Designing a minibinder for the IS66 accessory protein TnpB

The binder covers a surface made of beta strands, a helical turn and neighboring loops on its target, the IS66 family insertion sequence element accessory protein TnpB from Gammaproteobacteria.

Target sequence: MKMFLDVPQVYLHKQPVDFRKSINGLSLLVEQEMQLSPFSGALFVFCNQQRTRLKVLYWDSTGFCLWYKRLEKDKFRWPRQMPGKILSISEQQWHWLLQGVDIQKITAHQPLHYQSVG

Starting 63-residue binder: GRYIIFEVPEGDIDEIINEWLELLDKDEDVLDEMIQFAYDGENTLYIAYYDKDGELIVIIFRR

In silico complex, binder last:
């Protein structure tokens, strides 16, 4: 997707949020609950209670942007088992999350090549 | 792509966003991963999405 060609830092909010929050509500949540700057240029990622919808809030130098993604038949595999309320993820993990992949399991299996080198 | 211009209604822009998300989320012709909103903090809200034919639709709310 061209709008995320240079993926900045990505922060996931692990607990679901009320999806009536959009630009104003989520920017306030970033500032007050995540204690991060919503103007940083990072991607702030949120899911609904059912994990069927995803919102990305970010500051473009001209204003706030909100990107919305839905899954028709499946759920996002949200990484709820990692510690903390906020999770910073890599560009590759972000890509996998968008494809519905469980990034906790993929990360655990990626070092298979690492085990055979040795 | 196509564009449509509206006057910005009064009130919280989250309310406008939520109304449009409710419509677009139910529309099976809208592509799942291509709904975006952009707000300049003053008078312009952009809504962009792709329909089933791959056409970019841009809706602009201005005051």
């Amino acid at each position: 997707m061209k709008m995320f060609l240079d993926v900045p830092q990505v922060y996931l909010h692990k607990q679901p949020v009320d999806f009536r929050k959009s630009i104003n509500g989520l920017s306030l949540l970033v500032e007050q609950e995540m204690q991060l700057s919503p103007f940083s240029g990072a991607l702030f990622v949120f899911c609904n209670q059912q994990r069927t919808r995803l919102k990305v809030l970010y500051w473009d130098s001209t204003g706030f942007c909100l990107w919305y993604k839905r899954l028709e038949k499946d759920k996002f595999r949200w990484p709820r088992q990692m510690p903390g309320k906020i999770l910073s993820i890599s560009e590759q993990q972000w890509h996998w999350l968008l494809q519905g992949v469980d990034i906790q399991k993929i990360t655990a299996h990626q070092p298979l090549h690492y085990q055979s080198v040795g | 792509g196509r564009y449509i211009i509206f006057e910005v209604p009064e009130g919280d822009i989250d309310e406008i966003i939520n109304e449009w998300l409710e419509l677009l989320d139910k529309d099976e012709d809208v592509l799942d991963e291509m709904i975006q909103f952009a707000y300049d903090g003053e008078n312009t809200l952009y809504i962009a999405y792709y329909d089933k034919d791959g056409e970019l639709i841009v809706i602009i709310f201005r005051r």

Structures and outcomes alike are computed rather than measured, with each effect resting on a model's assessment of the interface. Each variant is built on and compared with the baseline, the best design so far. Residues belong to the binder unless marked as the target's.

Would the binder bind better or worse after I35Y/Y39V? Worse, by prediction. Both strand positions keep their backbone hydrogen bonds, to target Y68 and F64 respectively, and the new tyrosine rests against target Y68 as isoleucine does. Contacts around target R70 shift, but nothing clearly explains the decline.

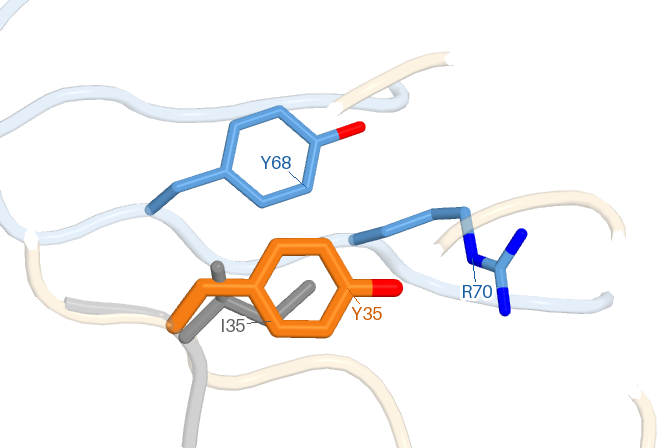
I35Y near target Y68 and R70, with the old side chain gray, the new one orange and target residues blue. Here and below, any dashes link polar atoms that lie close in one sampled model; the text counts only contacts that most of the models share.

If I13T/D25S/D32E were made, would you call the result a stronger or weaker binder? Weaker, in the model. T13 no longer rests on target I23, S25 gives up the salt bridge to target R53 and the hydrogen bond to target Y68, and E32 loses hold of target R70. Leaving these arginines without their acidic partners plausibly contributes.

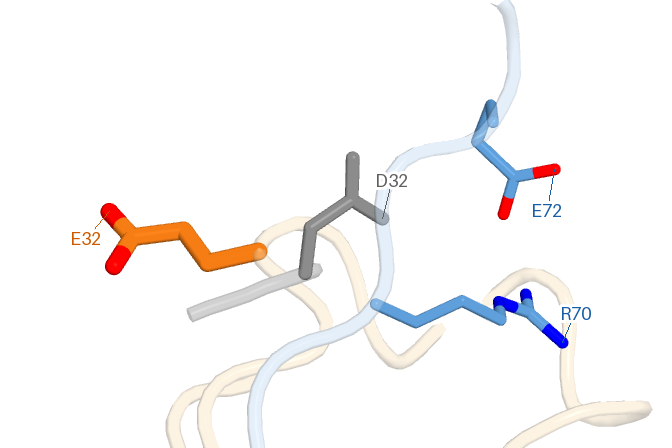
D32E beside target R70 and E72.

Would you keep the M34N/A38S variant or drop it? Keep it; predicted binding improves, and it becomes the baseline. Loop position 34 trades contact with target M1 for contact with target W67 and K69, while strand position 38 still only grazes the target. D25 also gains a salt bridge to target R70. A better-seated loop may help, though neither substitution is tested alone.

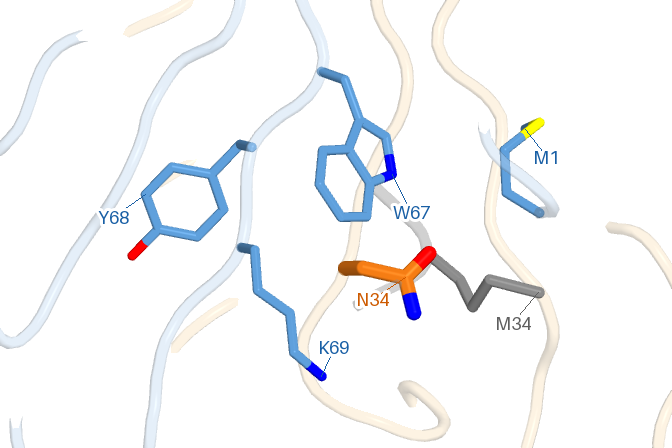
M34N among target M1, W67, Y68 and K69.

Does I13V/E33N leave binding better or worse than the baseline? Better, as modelled, and both substitutions carry forward. In the baseline, loop residue E33 lies near the similarly charged target E72. Neutral asparagine hydrogen-bonds to target E72 and R70, probably relieving repulsion. In the helix, the smaller V13 only brushes target I23.

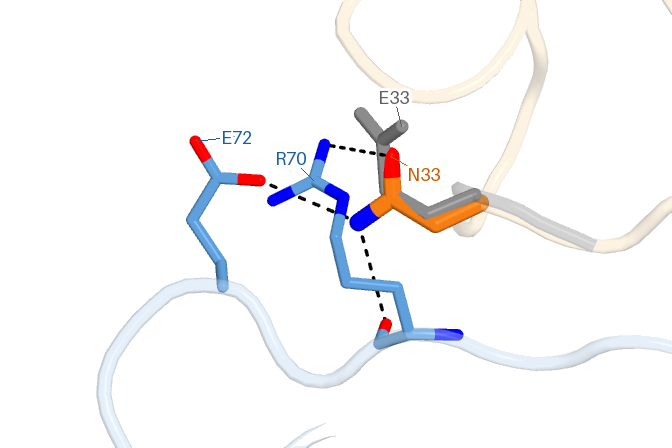
E33N with target R70 and E72.

What does D14K/Y50W mean for binding? Greatly reduced predicted binding. The model cannot place this variant reliably. In the baseline, Y50 touches target M1, and helix residue D14 hydrogen-bonds to the backbone of target S22 through G25. A carboxylate suits the exposed amide groups of a helical turn, a role lysine is unlikely to fill.

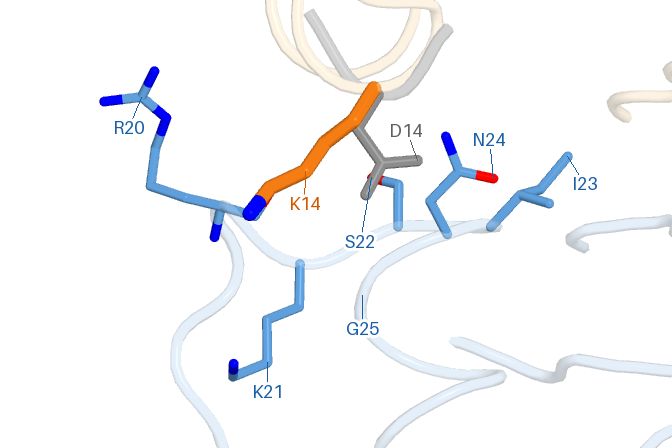
D14K near target R20 through G25, with the variant laid onto the earlier design's pose.

Can you order V13A/Q36G without worrying about losing binding? No, binding is expected to drop. Position 13 has little contact either way, but G36 loses glutamine's hydrogen bond to target Y58. Flexible glycine may also loosen the strand that pairs with the target.

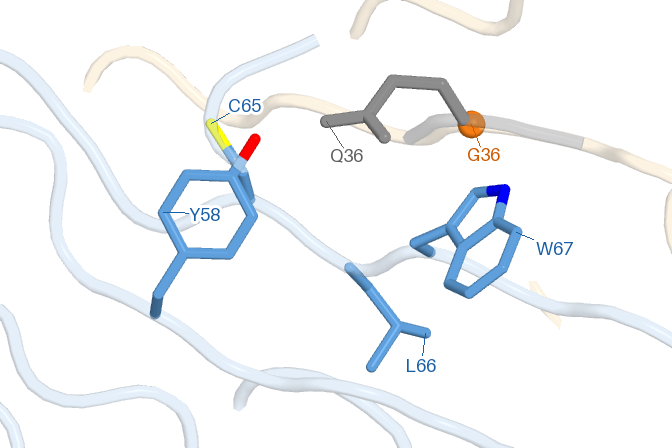
Q36G with target Y58, C65, L66 and W67.

Would binding be better or worse after N18F/I35M? Far worse, the model predicts. Helix residue N18 hydrogen-bonds to target S22 and the backbone of target R20. Phenylalanine lies against target F19 and R20 but cannot make those bonds, a likely cost. M35 preserves isoleucine's contacts with target Y68, although its share in the result is unknown.

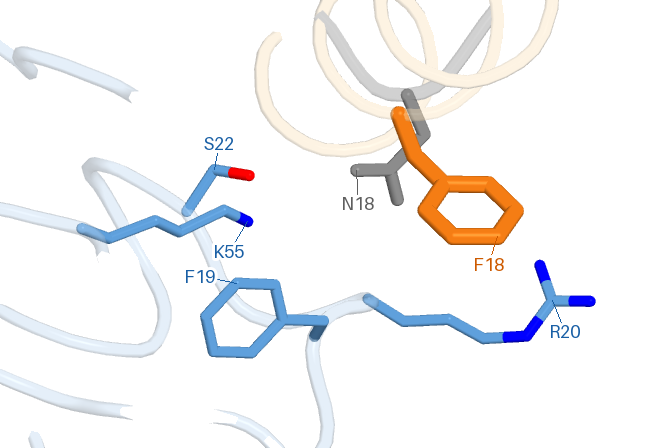
N18F among target F19, R20, S22 and K55.

Would D14E/F37Y make a stronger or weaker binder? Much weaker, by prediction. No dependable bound arrangement emerges. Glutamate keeps the charge of D14 but may be too long for the target's helical turn. Tyrosine also adds a hydroxyl where F37 meets the nonpolar target L66, so either change could be responsible.

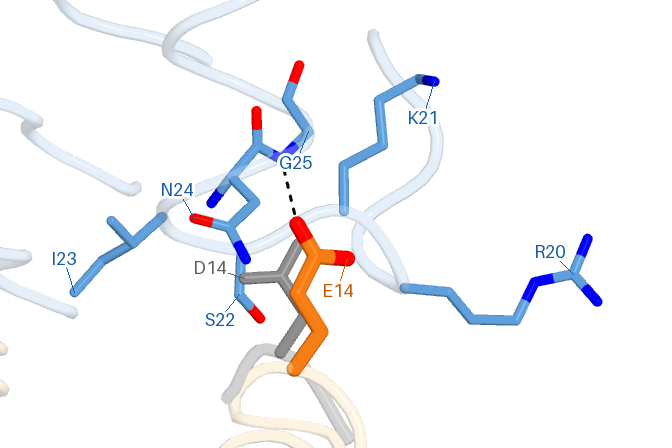
D14E beside target R20 through G25.

Should F37W/Y39F be kept or dropped? Drop it; modelled binding suffers badly. Both strand residues retain their backbone bonds, to target L66 and F64, and W37 still leans on target L66. Tryptophan may be too bulky here, but the largely unchanged contacts do not account for so large a loss.

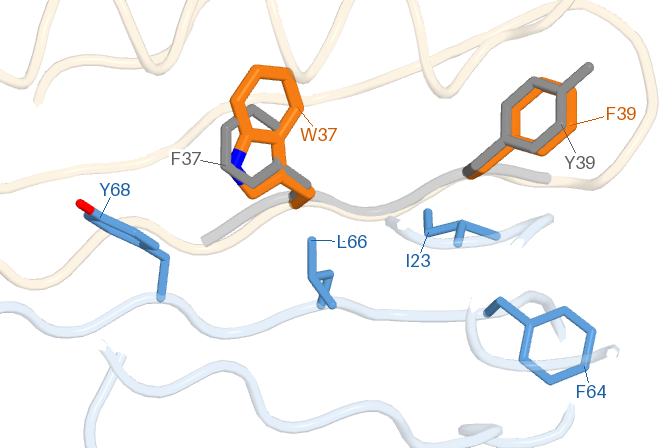
F37W/Y39F with target I23, F64, L66 and Y68.

Is V13G/N18W better or worse than the baseline? Far worse in predicted binding. Its position on the target is uncertain. Tryptophan is unlikely to reproduce the compact hydrogen bonding of N18 to target R20 and S22, and glycine may destabilize the helix.

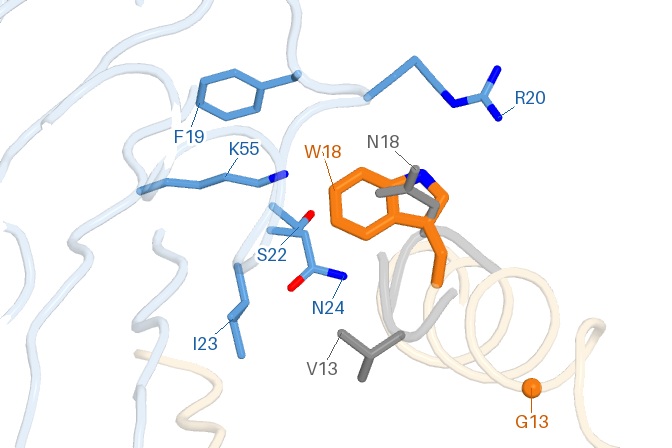
V13G/N18W laid onto the earlier design's pose, near target F19, R20, S22, I23, N24 and K55.

How would you summarize the effect of L21I/G41K? Enhanced predicted binding, making this the new baseline. In the helix, I21 maintains leucine's contact with target Y68. Loop position 41, previously without a stable contact, now forms a backbone hydrogen bond with target T62, which may help by extending the strand pairing.

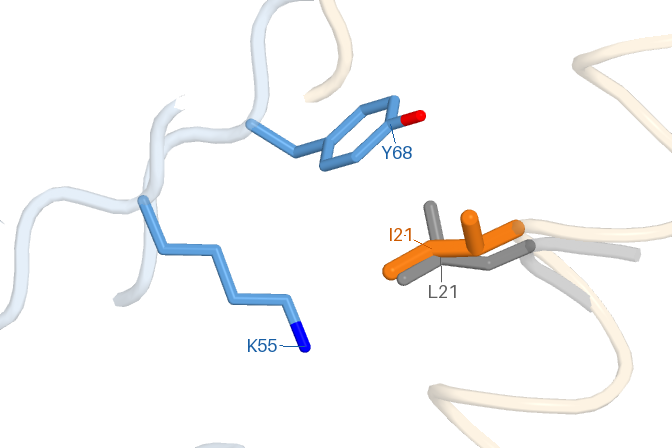
L21I beside target K55 and Y68.

Could you order D14S/I21K/N33S without risking binding? No, it is expected to fall sharply. The model finds no convincing placement. The variant removes the carboxylate at the target's helical turn, puts a charge where I21 meets target Y68, and shortens a side chain that bonds to target R70. Any of these could contribute.

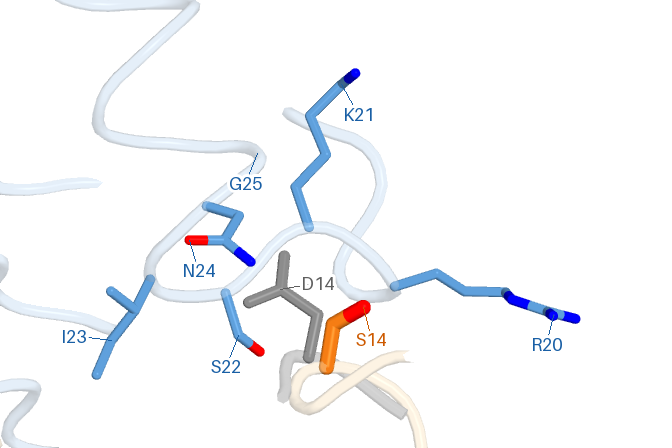
D14S near target R20 through G25, with the variant superimposed on the earlier design's pose.

Would the binder bind better or worse with D25Q/S38L/Y39F? Worse, as computed. Helix residue Q25 hydrogen-bonds to target R53 and Y68 but lacks aspartate's salt bridges to target R53 and R70. L38 gains contact with target G63, and F39 keeps its backbone bond, so the lost charge is a reasonable suspect.

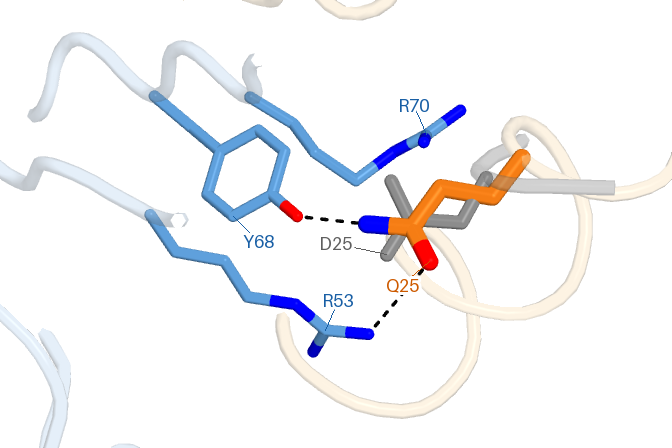
D25Q among target R53, Y68 and R70.

Would you call D14Y/N18Q/N34T a stronger or weaker binder? Much weaker, the model suggests. Its contacts cannot be read with confidence. Larger side chains replace both D14 and N18, probably disturbing their hydrogen bonds around target S22, and the loop residue touching target W67 changes too.

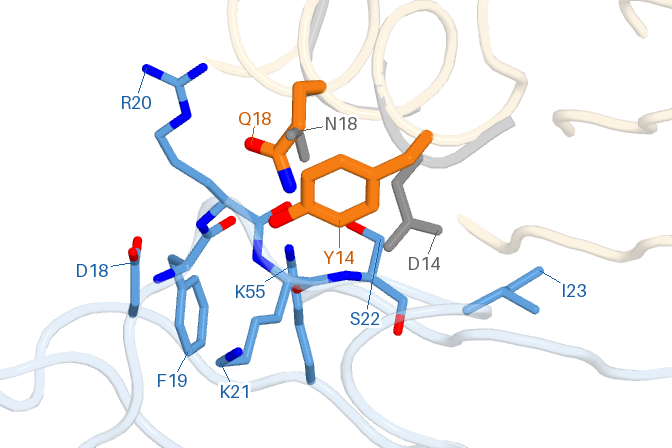
D14Y/N18Q laid onto the earlier design's pose, beside target D18 through I23 and K55.

Would you keep or drop G11F/D25E/D32L? Keep it; computed binding improves, and it becomes the baseline. E25 preserves the salt bridges to target R53 and R70 and the hydrogen bond to target Y68. Where D32 bonds through its backbone to target K69, L32 pairs with the backbone of target R70 and nestles against that residue, perhaps along its nonpolar stem. F11 makes no lasting contact. The gain comes despite N33 losing its bonds to target R70.

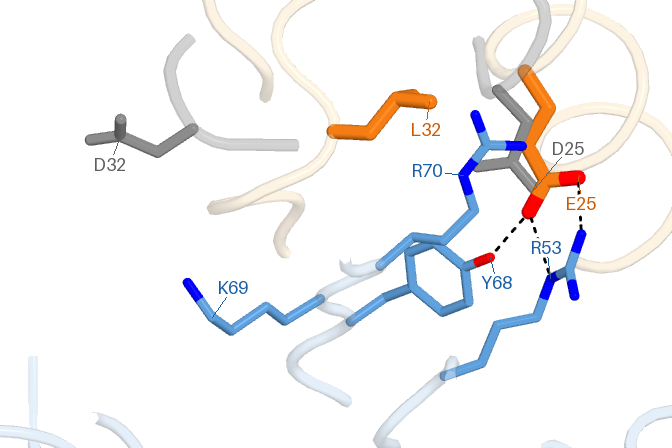
D25E/D32L with target R53, Y68, K69 and R70.

Does I21F/N33S bind better or worse than the baseline? Far worse, by prediction. F21 still meets target Y68, and position 33 only skims the target before and after, but L32 loses its backbone bond to target R70. The larger ring may displace the helix, or serine may reshape the loop.

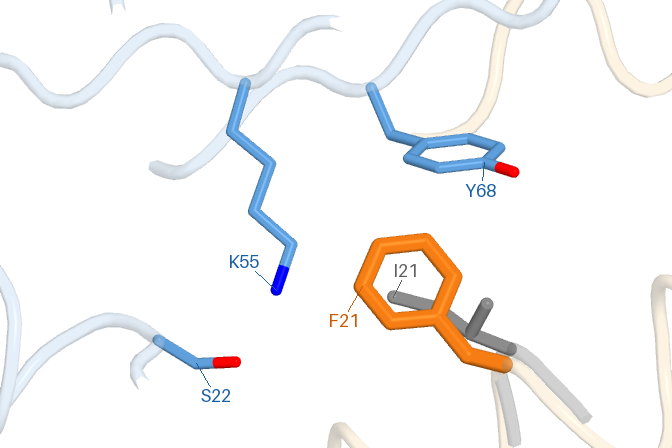
I21F near target S22, K55 and Y68.

What is the consequence of E25I/I35F/D40G? Sharply reduced predicted binding. I25 touches target R70 but forms no salt bridges or hydrogen bond, and L32 disengages from that arginine. F35 and G40 largely retain their predecessors' contacts. Losing the acid at 25 is again a plausible cause, even though E22 picks up a salt bridge to target R53.

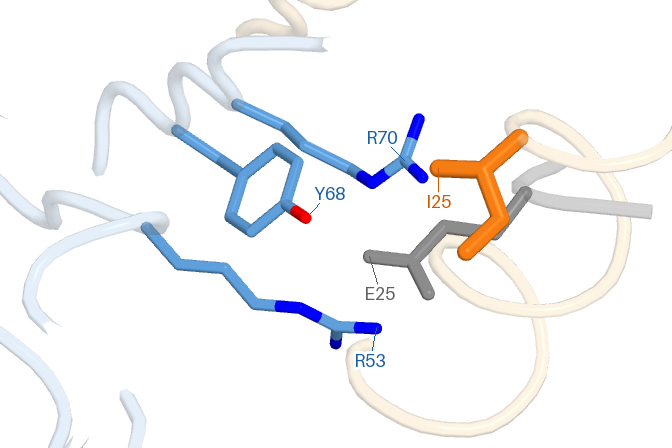
E25I among target R53, Y68 and R70.

The best design overall carries G11F/I13V/L21I/D25E/D32L/E33N/M34N/A38S/G41K. Its interface is modelled with confidence, and it is predicted to bind far better than the start.

Final sequence: GRYIIFEVPEFDVDEIINEWIELLEKDEDVLLNNIQFSYDKENTLYIAYYDKDGELIVIIFRR

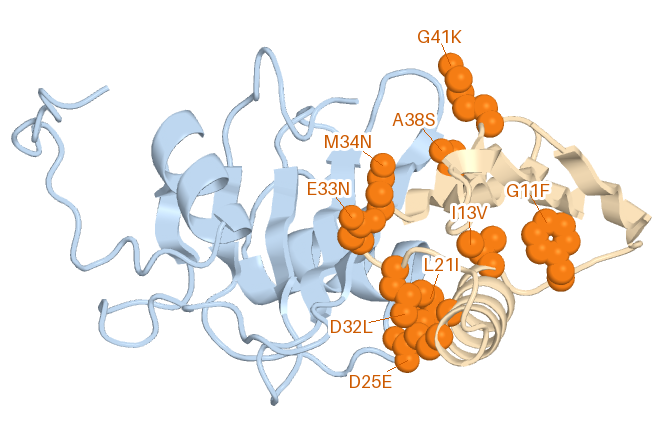
The final complex, with the target pale blue, the binder pale orange and side chains that differ from the start as orange spheres.

The predictions favor a binder that pairs a strand with the target, using the backbone at 35, 37, 39 and 41 to meet target Y68, L66, F64 and T62. Every variant combines substitutions, so individual side-chain preferences are inferences. Along the strand, they point to nonpolar I35 and F37 for packing and Q36 for a hydrogen bond to target Y58.

On the helix, the favored design has a short acid, D14, at the target's helical turn, a small amide, N18, beside target R20 and S22, and aliphatic side chains at 17 and 21 against target I23 and Y68. Aspartate or glutamate at 25 serves target R53 and R70. In the loop, leucine at 32 and asparagines at 33 and 34 accompany predicted gains. The predictions argue against replacing D14 or N18, removing the charge at 25, placing an acid near target E72, and putting larger aromatic rings at 21, 35 or 37.